# Fitting a minibinder to the strand edge of PqqD

The exposed edge of a β-strand poses a two-part chemical problem. Its backbone offers hydrogen bonds only to a partner in the right register, while the side chains around it mix oily surfaces with charges that are costly to take out of water. A 73-residue minibinder faced such a site on PqqD, the pyrroloquinoline quinone biosynthesis peptide chaperone from Myxococcota. All structures here were modeled, so every effect on binding is a prediction rather than a measurement.

Target sequence: MTGHARPKLAKKVRLRFDAREGKWMVLAPERGLFLNGSAKEIVDLCDGTRTEDELVRALAEAHGAPHDVVAKDVAGVLSELRARVLLEPGT

Starting binder: DDEFDEYEELFEPEDRRLVRALRRIFRRNGLIVRFMPGANGLLIFELPRGDPERFFEMMENSPEVRRAIRRAQ

A model of the two together, with the target as the first chain:
Amino acid sequence: MTGHARPKLAKKVRLRFDAREGKWMVLAPERGLFLNGSAKEIVDLCDGTRTEDELVRALAEAHGAPHDVVAKDVAGVLSELRARVLLEPGT
Amino acid sequence: DDEFDEYEELFEPEDRRLVRALRRIFRRNGLIVRFMPGANGLLIFELPRGDPERFFEMMENSPEVRRAIRRAQ
């Protein structure tokens, strides 16, 4: 269904970061998400250059983490982004 | 208000403080913001009604909002 999609944050979405003082958030005009650290890393890679599987591989390799655990986290975050229309259409 | 109180236990403890603070701040400014727990510990917020430009400006620039986010750390 989305195996060839390359997730990309929608143009109207902003990523706000204050690592020393607070939480990361993804902010659109009428909605958004506060992120934890792992979700922020996933969102950083949503630039339209990677498929979901490529995202999972990059994160699993970077952290030395099990592929299936990372895949579940990535799927969950992308599902929330799509449900809130925070990704570019078709990605 | 009663909607949040009824489902407060669904939020992580740190999120509860943030949600209470932000709801209060936005209500004083005439904005009703809905908060929902999401997958992976995400905290979702939406403005179902009201002025989206004012909401966006407050989220980006309001000192009160920034302080609430920092305190919920």

The binder's second strand paired with the target's backbone around Gly32 and Phe34, flanked by contacts from its helices. Each step introduced mutations into the template, the best binder so far, and was judged against it.

## Step 1: Positions 42, 47 and 56

Leu42→Phe, Leu47→Ile and Phe56→His made predicted binding much weaker, leaving no reliable pose. In the template, Leu42 had nestled against target Leu35, Val77 and Glu80, Leu47 had hydrogen-bonded to the target backbone at Glu30, and Phe56 had covered target Arg14 and Leu27 through Pro29. Crowding at 42 or added polarity at 56 could have been responsible.

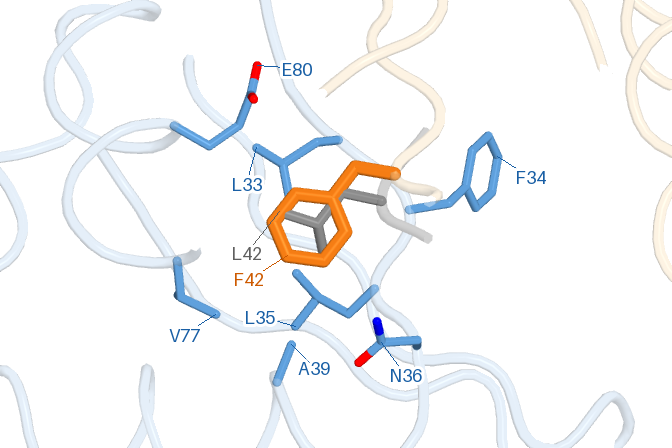
Leu42→Phe near target Leu35, Val77 and Glu80, with the old side chain gray, the new one orange and target residues blue. Dashes in these pictures mark polar contacts in a single prediction; only those that persist from model to model count as bonds in the text.

## Step 2: Positions 55, 69 and 70

With Phe55→Leu, Ile69→Met and Arg70→Leu, predicted affinity was far lower. Leu55 kept target Glu30 but lost Pro29, and Met69 traded target Lys23 for Met25 while retaining Phe34. Leu70 moved from target Glu21 to Asp18, putting hydrocarbon in an acidic area that probably suited arginine better.

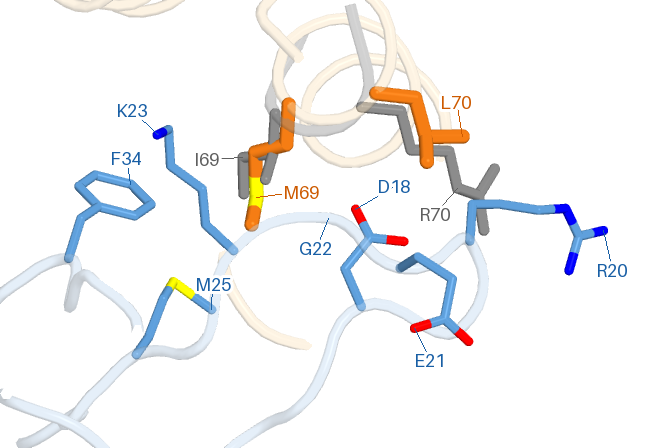
Ile69→Met and Arg70→Leu with target Asp18, Glu21, Lys23, Met25 and Phe34.

## Step 3: Positions 14, 45 and 60

Glu14→Gly, Phe45→Gln and Glu60→Gln gave what was expected to be a much weaker binder, with no dependable placement. Phe45 had spanned target Leu27 and Arg31 through Phe34, a largely nonpolar surface ill suited to an amide. Gln60 gave up the charge that had paired with target Arg16. Glu14 had made no steady contact, though glycine can loosen a helix.

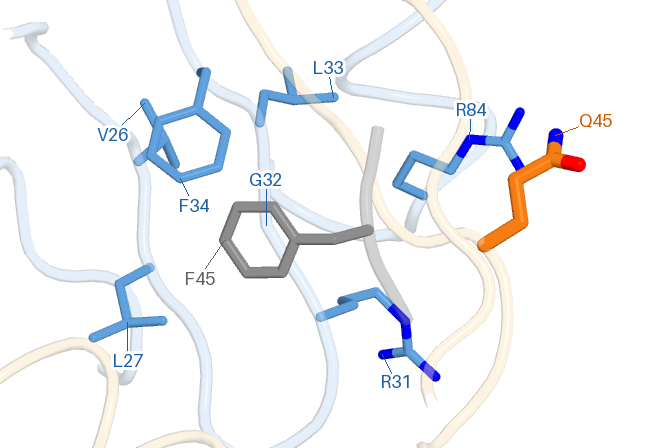
Phe45→Gln, laid onto the template's pose, beside target Leu27, Gly32, Leu33 and Phe34.

## Step 4: Positions 4 and 54

Predicted binding became stronger with Phe4→Gly and Arg54→Phe, and this variant became the template. Neither position touched the target steadily, before or after. Elsewhere, binder Gln73 gained a contact with target Gly22, but the contacts did not really explain the improvement.

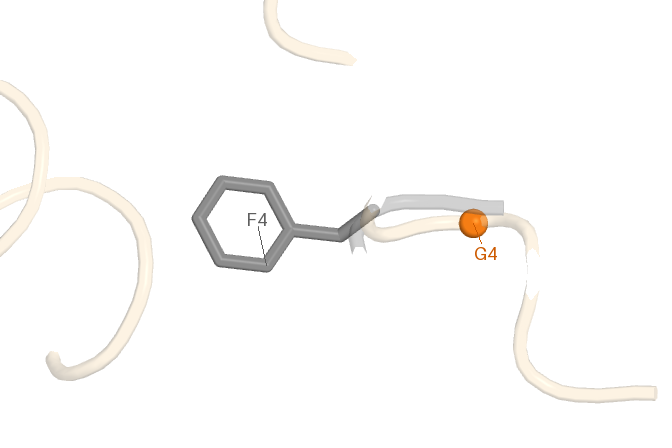
Phe4→Gly, with no target residue close enough to draw.

## Step 5: Positions 18, 39 and 43

Leu18→Val, Ala39→Lys and Leu43→Met lowered predicted affinity sharply, and the model found no trustworthy complex. Both leucines had rested on target Phe34, with Leu43 also pairing with its backbone. Shorter valine and more flexible methionine may have fitted that ring less well. Ala39 had sat against target Glu80, perhaps too snugly for lysine despite the complementary charge.

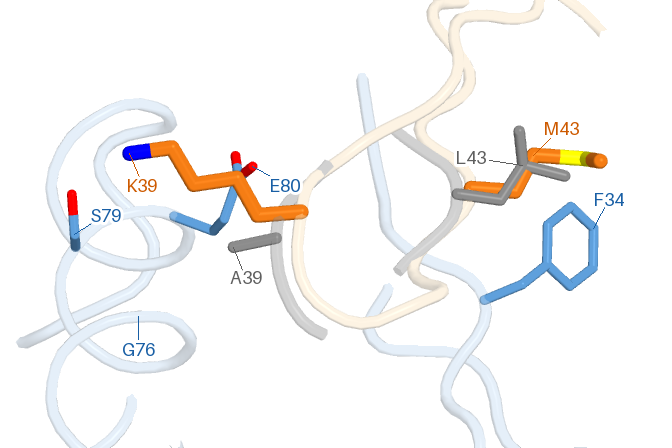
Leu43→Met and Ala39→Lys near target Phe34, Gly76 and Glu80.

## Step 6: Positions 7, 48 and 69

Tyr7→Phe, Pro48→Leu and Ile69→Val raised predicted affinity, and all three were carried forward. Val69 touched target Lys23 and Phe34 just as isoleucine had, while positions 7 and 48 stayed off the interface. Binder Leu47 gained side-chain contact with target Glu30, and binder Met59 reached target Phe34. Replacing proline may have relaxed the end of the strand, although no mutation was tested alone.

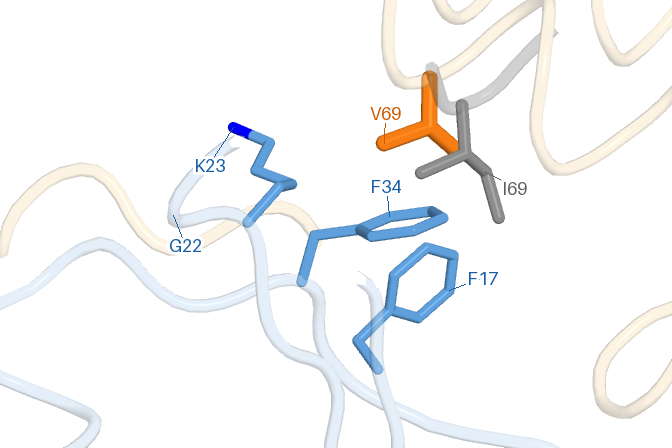
Ile69→Val beside target Lys23 and Phe34.

## Step 7: Positions 18, 39, 44 and 59

The combination of Leu18→Ile, Ala39→Ser, Ile44→His and Met59→Val was expected to be a far weaker binder. Ile18 added target Lys23, and Ser39 exchanged close packing for another hydrogen bond to target Glu80. His44 still met target Leu33 and Arg84, but with a more polar ring, while Val59 fell short of target Phe34. Binder Asn40 and Leu42 also left target Val77, suggesting that new polar bonds could not offset poorer nonpolar packing.

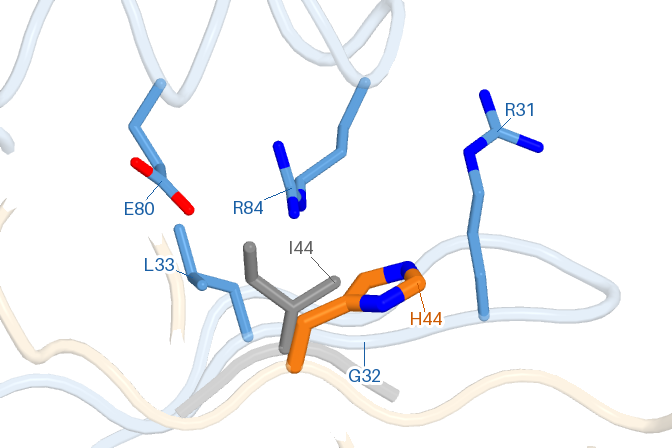
Ile44→His near target Leu33, Glu80 and Arg84.

## Step 8: Positions 46, 55 and 56

After Glu46→Pro, Phe55→Leu and Phe56→Leu, predicted binding was much weaker and the pose uncertain. Glu46 had leaned on target Arg31, and proline, which lacks a backbone NH, may have distorted the pairing strand. The two phenylalanines had covered target Leu27 through Glu30, where leucines would offer less surface.

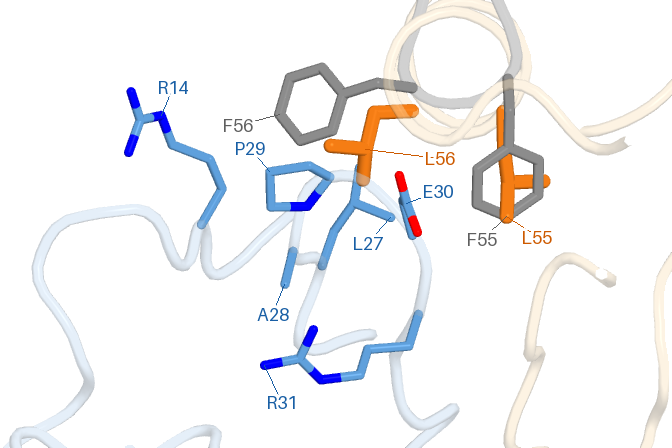
Phe55→Leu and Phe56→Leu, laid onto the template's pose, near target Leu27, Pro29 and Glu30.

## Step 9: Positions 44, 45 and 56

Ile44→Leu, Phe45→Leu and Phe56→Trp brought a large drop in predicted affinity, with no convincing docked structure. Ile44 had touched target Leu33 and Arg84, Phe45 had reached from target Met25 to Phe34, and Phe56 had lain over target Leu27 through Pro29. All the replacements were hydrophobic, which suggested that shape mattered too.

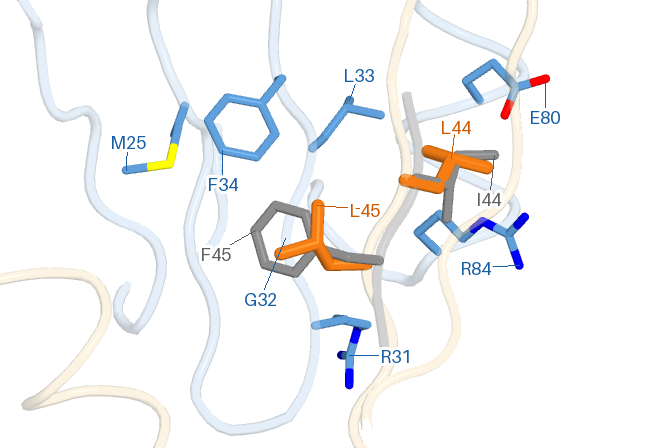
Phe45→Leu and Ile44→Leu among target Met25, Leu33, Phe34 and Arg84.

## Step 10: Positions 39, 46 and 55

Ala39→Arg, Glu46→Ser and Phe55→Tyr weakened predicted binding. Arg39 hydrogen-bonded to target Ser79 but lost alanine's close fit against target Gly76 and Glu80. Ser46 still touched target Arg31, and Tyr55 bonded to that residue's backbone and reached target Pro29. Binder Leu42, however, slipped off target Val77. The new hydrogen bonds may have done little more than replace bonds to water.

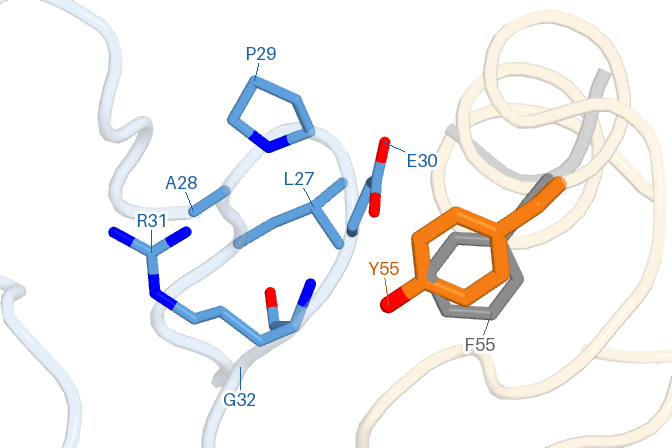
Phe55→Tyr beside target Pro29, Glu30 and Arg31.

## Step 11: Positions 36, 42 and 70

Predicted affinity fell steeply with Met36→Phe, Leu42→Glu and Arg70→Glu. Phe36 made fuller contact with target Arg84, but Glu42 abandoned target Leu35, Val77 and Glu80 for Leu33, as might be expected of an acid facing oily residues and another acid. Glu70 replaced a salt bridge to target Asp18 with likely repulsion from both Asp18 and Glu21.

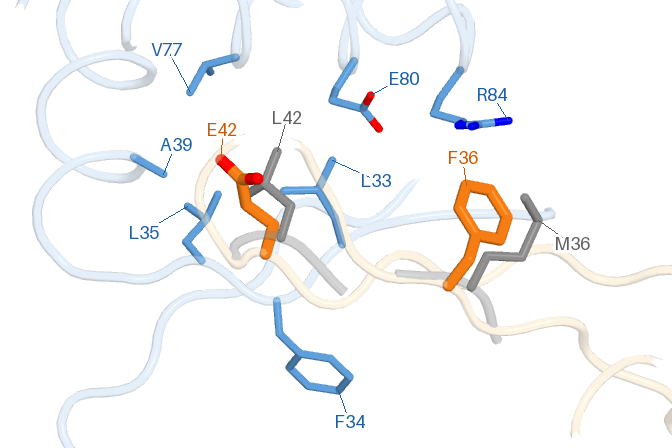
Leu42→Glu and Met36→Phe near target Leu33, Leu35, Val77, Glu80 and Arg84.

## Step 12: Positions 11, 17, 26 and 58

Phe11→Leu, Arg17→Ala, Phe26→Leu and Met58→Leu produced what was expected to be a stronger binder, which took over as the template. None of these positions contacted the target steadily in either form. Binder Leu18 gained target Lys23 and binder Phe55 gained target Pro29, while binder Glu46 eased away from target Arg31. The helices may have settled differently, but the cause remained unclear.

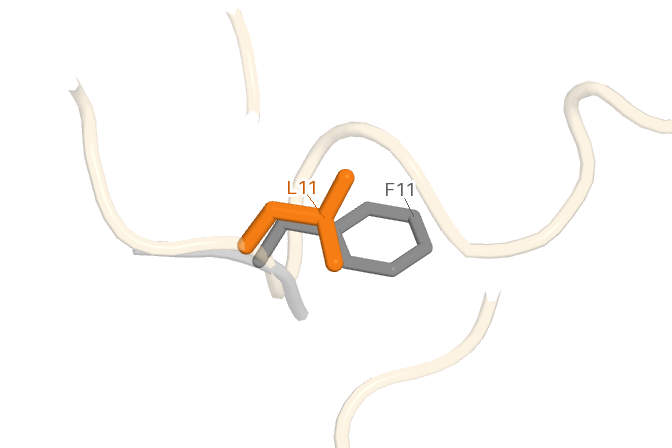
Phe11→Leu, with no target residue near enough to show.

## Step 13: Positions 18, 70 and 73

With Leu18→Gln, Arg70→Ser and Gln73→Asn, predicted binding was weaker. Gln18 lost target Phe34 and only grazed target Lys23, consistent with a need for hydrocarbon against the ring. Ser70 stayed beside target Glu21 without a positive charge to offer, and the shorter Asn73 no longer reached target Gly22.

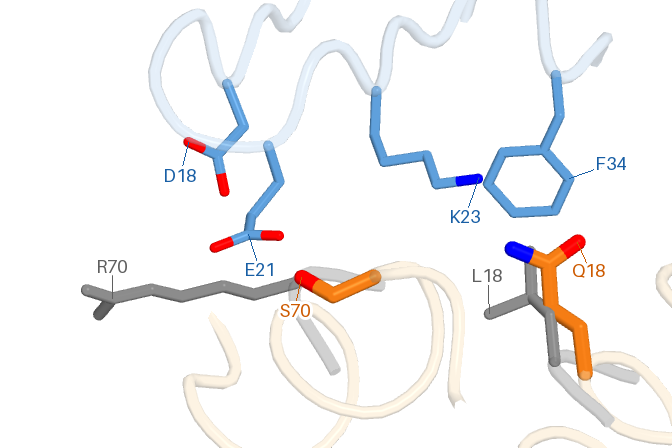
Arg70→Ser and Leu18→Gln with target Glu21, Lys23 and Phe34.

## Step 14: Positions 18, 22, 42 and 46

Leu18→Lys, Leu22→Gln, Leu42→Tyr and Glu46→Ala left predicted affinity far lower and the binding mode unresolved. Leu18 and Leu22 had shielded target Phe34, a job poorly suited to polar replacements, and Lys18 risked repelling target Lys23. Tyrosine may have been too bulky for Leu42's place by target Leu35 and Glu80. Glu46 had only brushed the target.

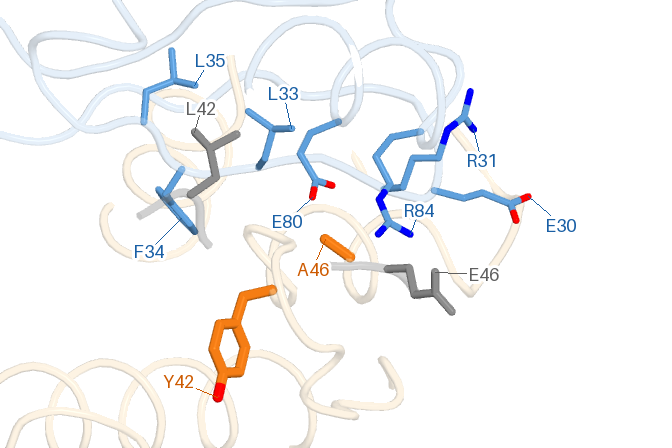
Leu42→Tyr and Glu46→Ala, laid onto the template's pose, near target Arg31, Leu35 and Glu80.

## Step 15: Positions 39, 45 and 60

The variant carrying Ala39→Ser, Phe45→Leu and Glu60→Tyr was expected to be a weaker binder. Leu45 preserved the backbone pairing with target Gly32 but lost target Met25, Leu27 and Arg31, suggesting the value of the ring's breadth. Tyr60 lay against target Arg14, Arg16 and Leu27 but forfeited the salt bridges to both arginines. Ser39 again traded packing for a hydrogen bond to target Glu80.

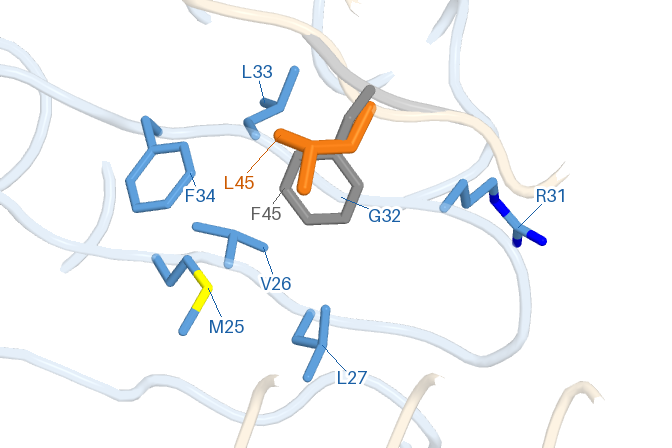
Phe45→Leu with target Met25, Leu27, Gly32 and Phe34.

## Step 16: Positions 39, 47 and 52

Ala39→Tyr, Leu47→Arg and Pro52→Leu made predicted binding far weaker. Arg47 added a salt bridge to target Glu30, and Leu52 extended to target Pro29. Tyr39 kept its backbone bond to target Glu80 but no longer nestled against it. Binder Asn40 lost target Val77, and binder Asp15 lost its salt bridge to target Lys23. These modest changes did not fully explain so large a decline.

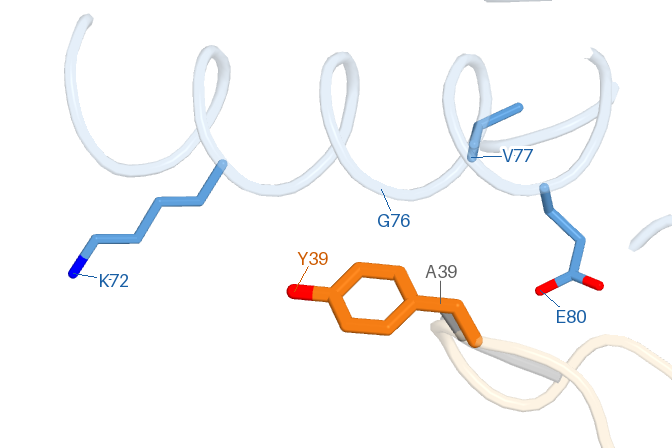
Ala39→Tyr beside target Gly76, Val77 and Glu80.

## Step 17: Positions 59, 66 and 73

Predicted affinity was much lower after Met59→Val, Arg66→Glu and Gln73→Ala. Val59 kept target Met25 but lost Leu27, and Ala73 lost target Gly22. Arg66 had rested on target Phe17 and paired with Glu21, whereas Glu66 turned to target Arg20. Binder Asp15 and Leu18 both let go of target Lys23, so the new salt bridge seemed to come at the cost of the surrounding fit.

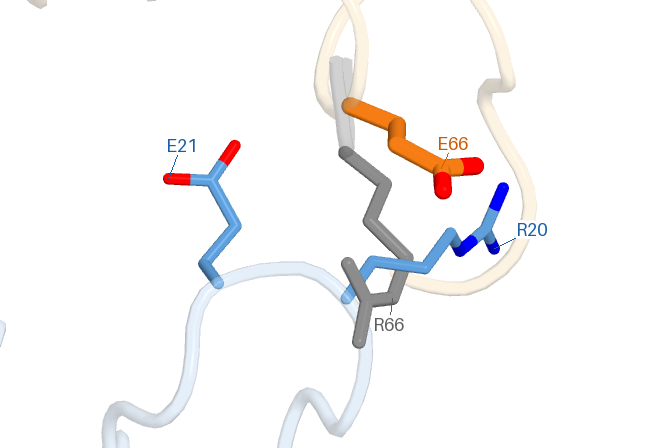
Arg66→Glu near target Arg20 and Glu21, with the old binder laid onto the new pose.

## What the predictions favored

The best design came from step 12 and carried the mutations of steps 4, 6 and 12. Its predicted binding was far stronger than the starting binder's, with a confidently modeled interface.

Final binder: DDEGDEFEELLEPEDRALVRALRRILRRNGLIVRFMPGANGLLIFELLRGDPEFFFELMENSPEVRRAVRRAQ

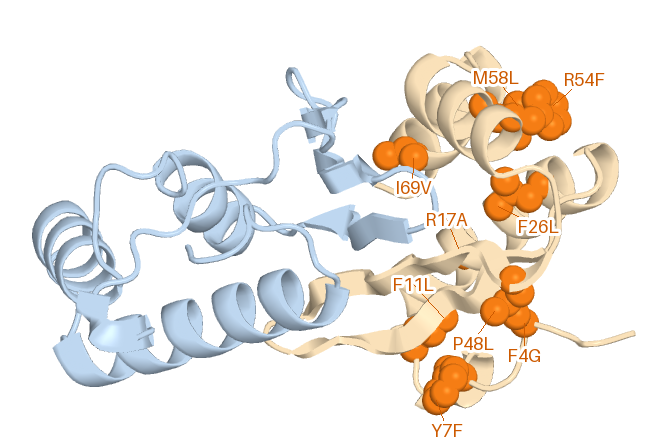
The final complex, with the target pale blue, the binder pale orange and side chains that differ from the start as orange spheres.

Of the retained mutations, only Ile69→Val touched the target steadily, so the predictions favored keeping the interface and adjusting the scaffold behind it. Because mutations came in groups, individual preferences remained inferences.

The favored core was a strand in which binder Leu43, Phe45 and Leu47 paired with the target backbone at Phe34, Gly32 and Glu30. Around it, the models preferred a broad aromatic ring at binder position 45, leucine at 42, isoleucine at 44 and phenylalanines at 55 and 56. Binder Leu18, Leu22, Leu43 and Val69 supplied aliphatic cover for target Phe34, and the long Met59 reached target Met25 and Leu27.

At the rim, the predictions favored a small alanine at binder position 39, beside an Asn40 that hydrogen-bonded to target Asn36 and Asp73. They also favored matched charges: binder Glu60 by target Arg14 and Arg16, binder Asp15 by target Lys23, and binder Arg66 and Arg70 by target Glu21. The changes to avoid were polar groups against target Phe34, bulk at binder positions 39 and 42, smaller side chains at 45 or 59, acids at 42, 66 or 70, and extra polar bonds gained at the expense of close packing.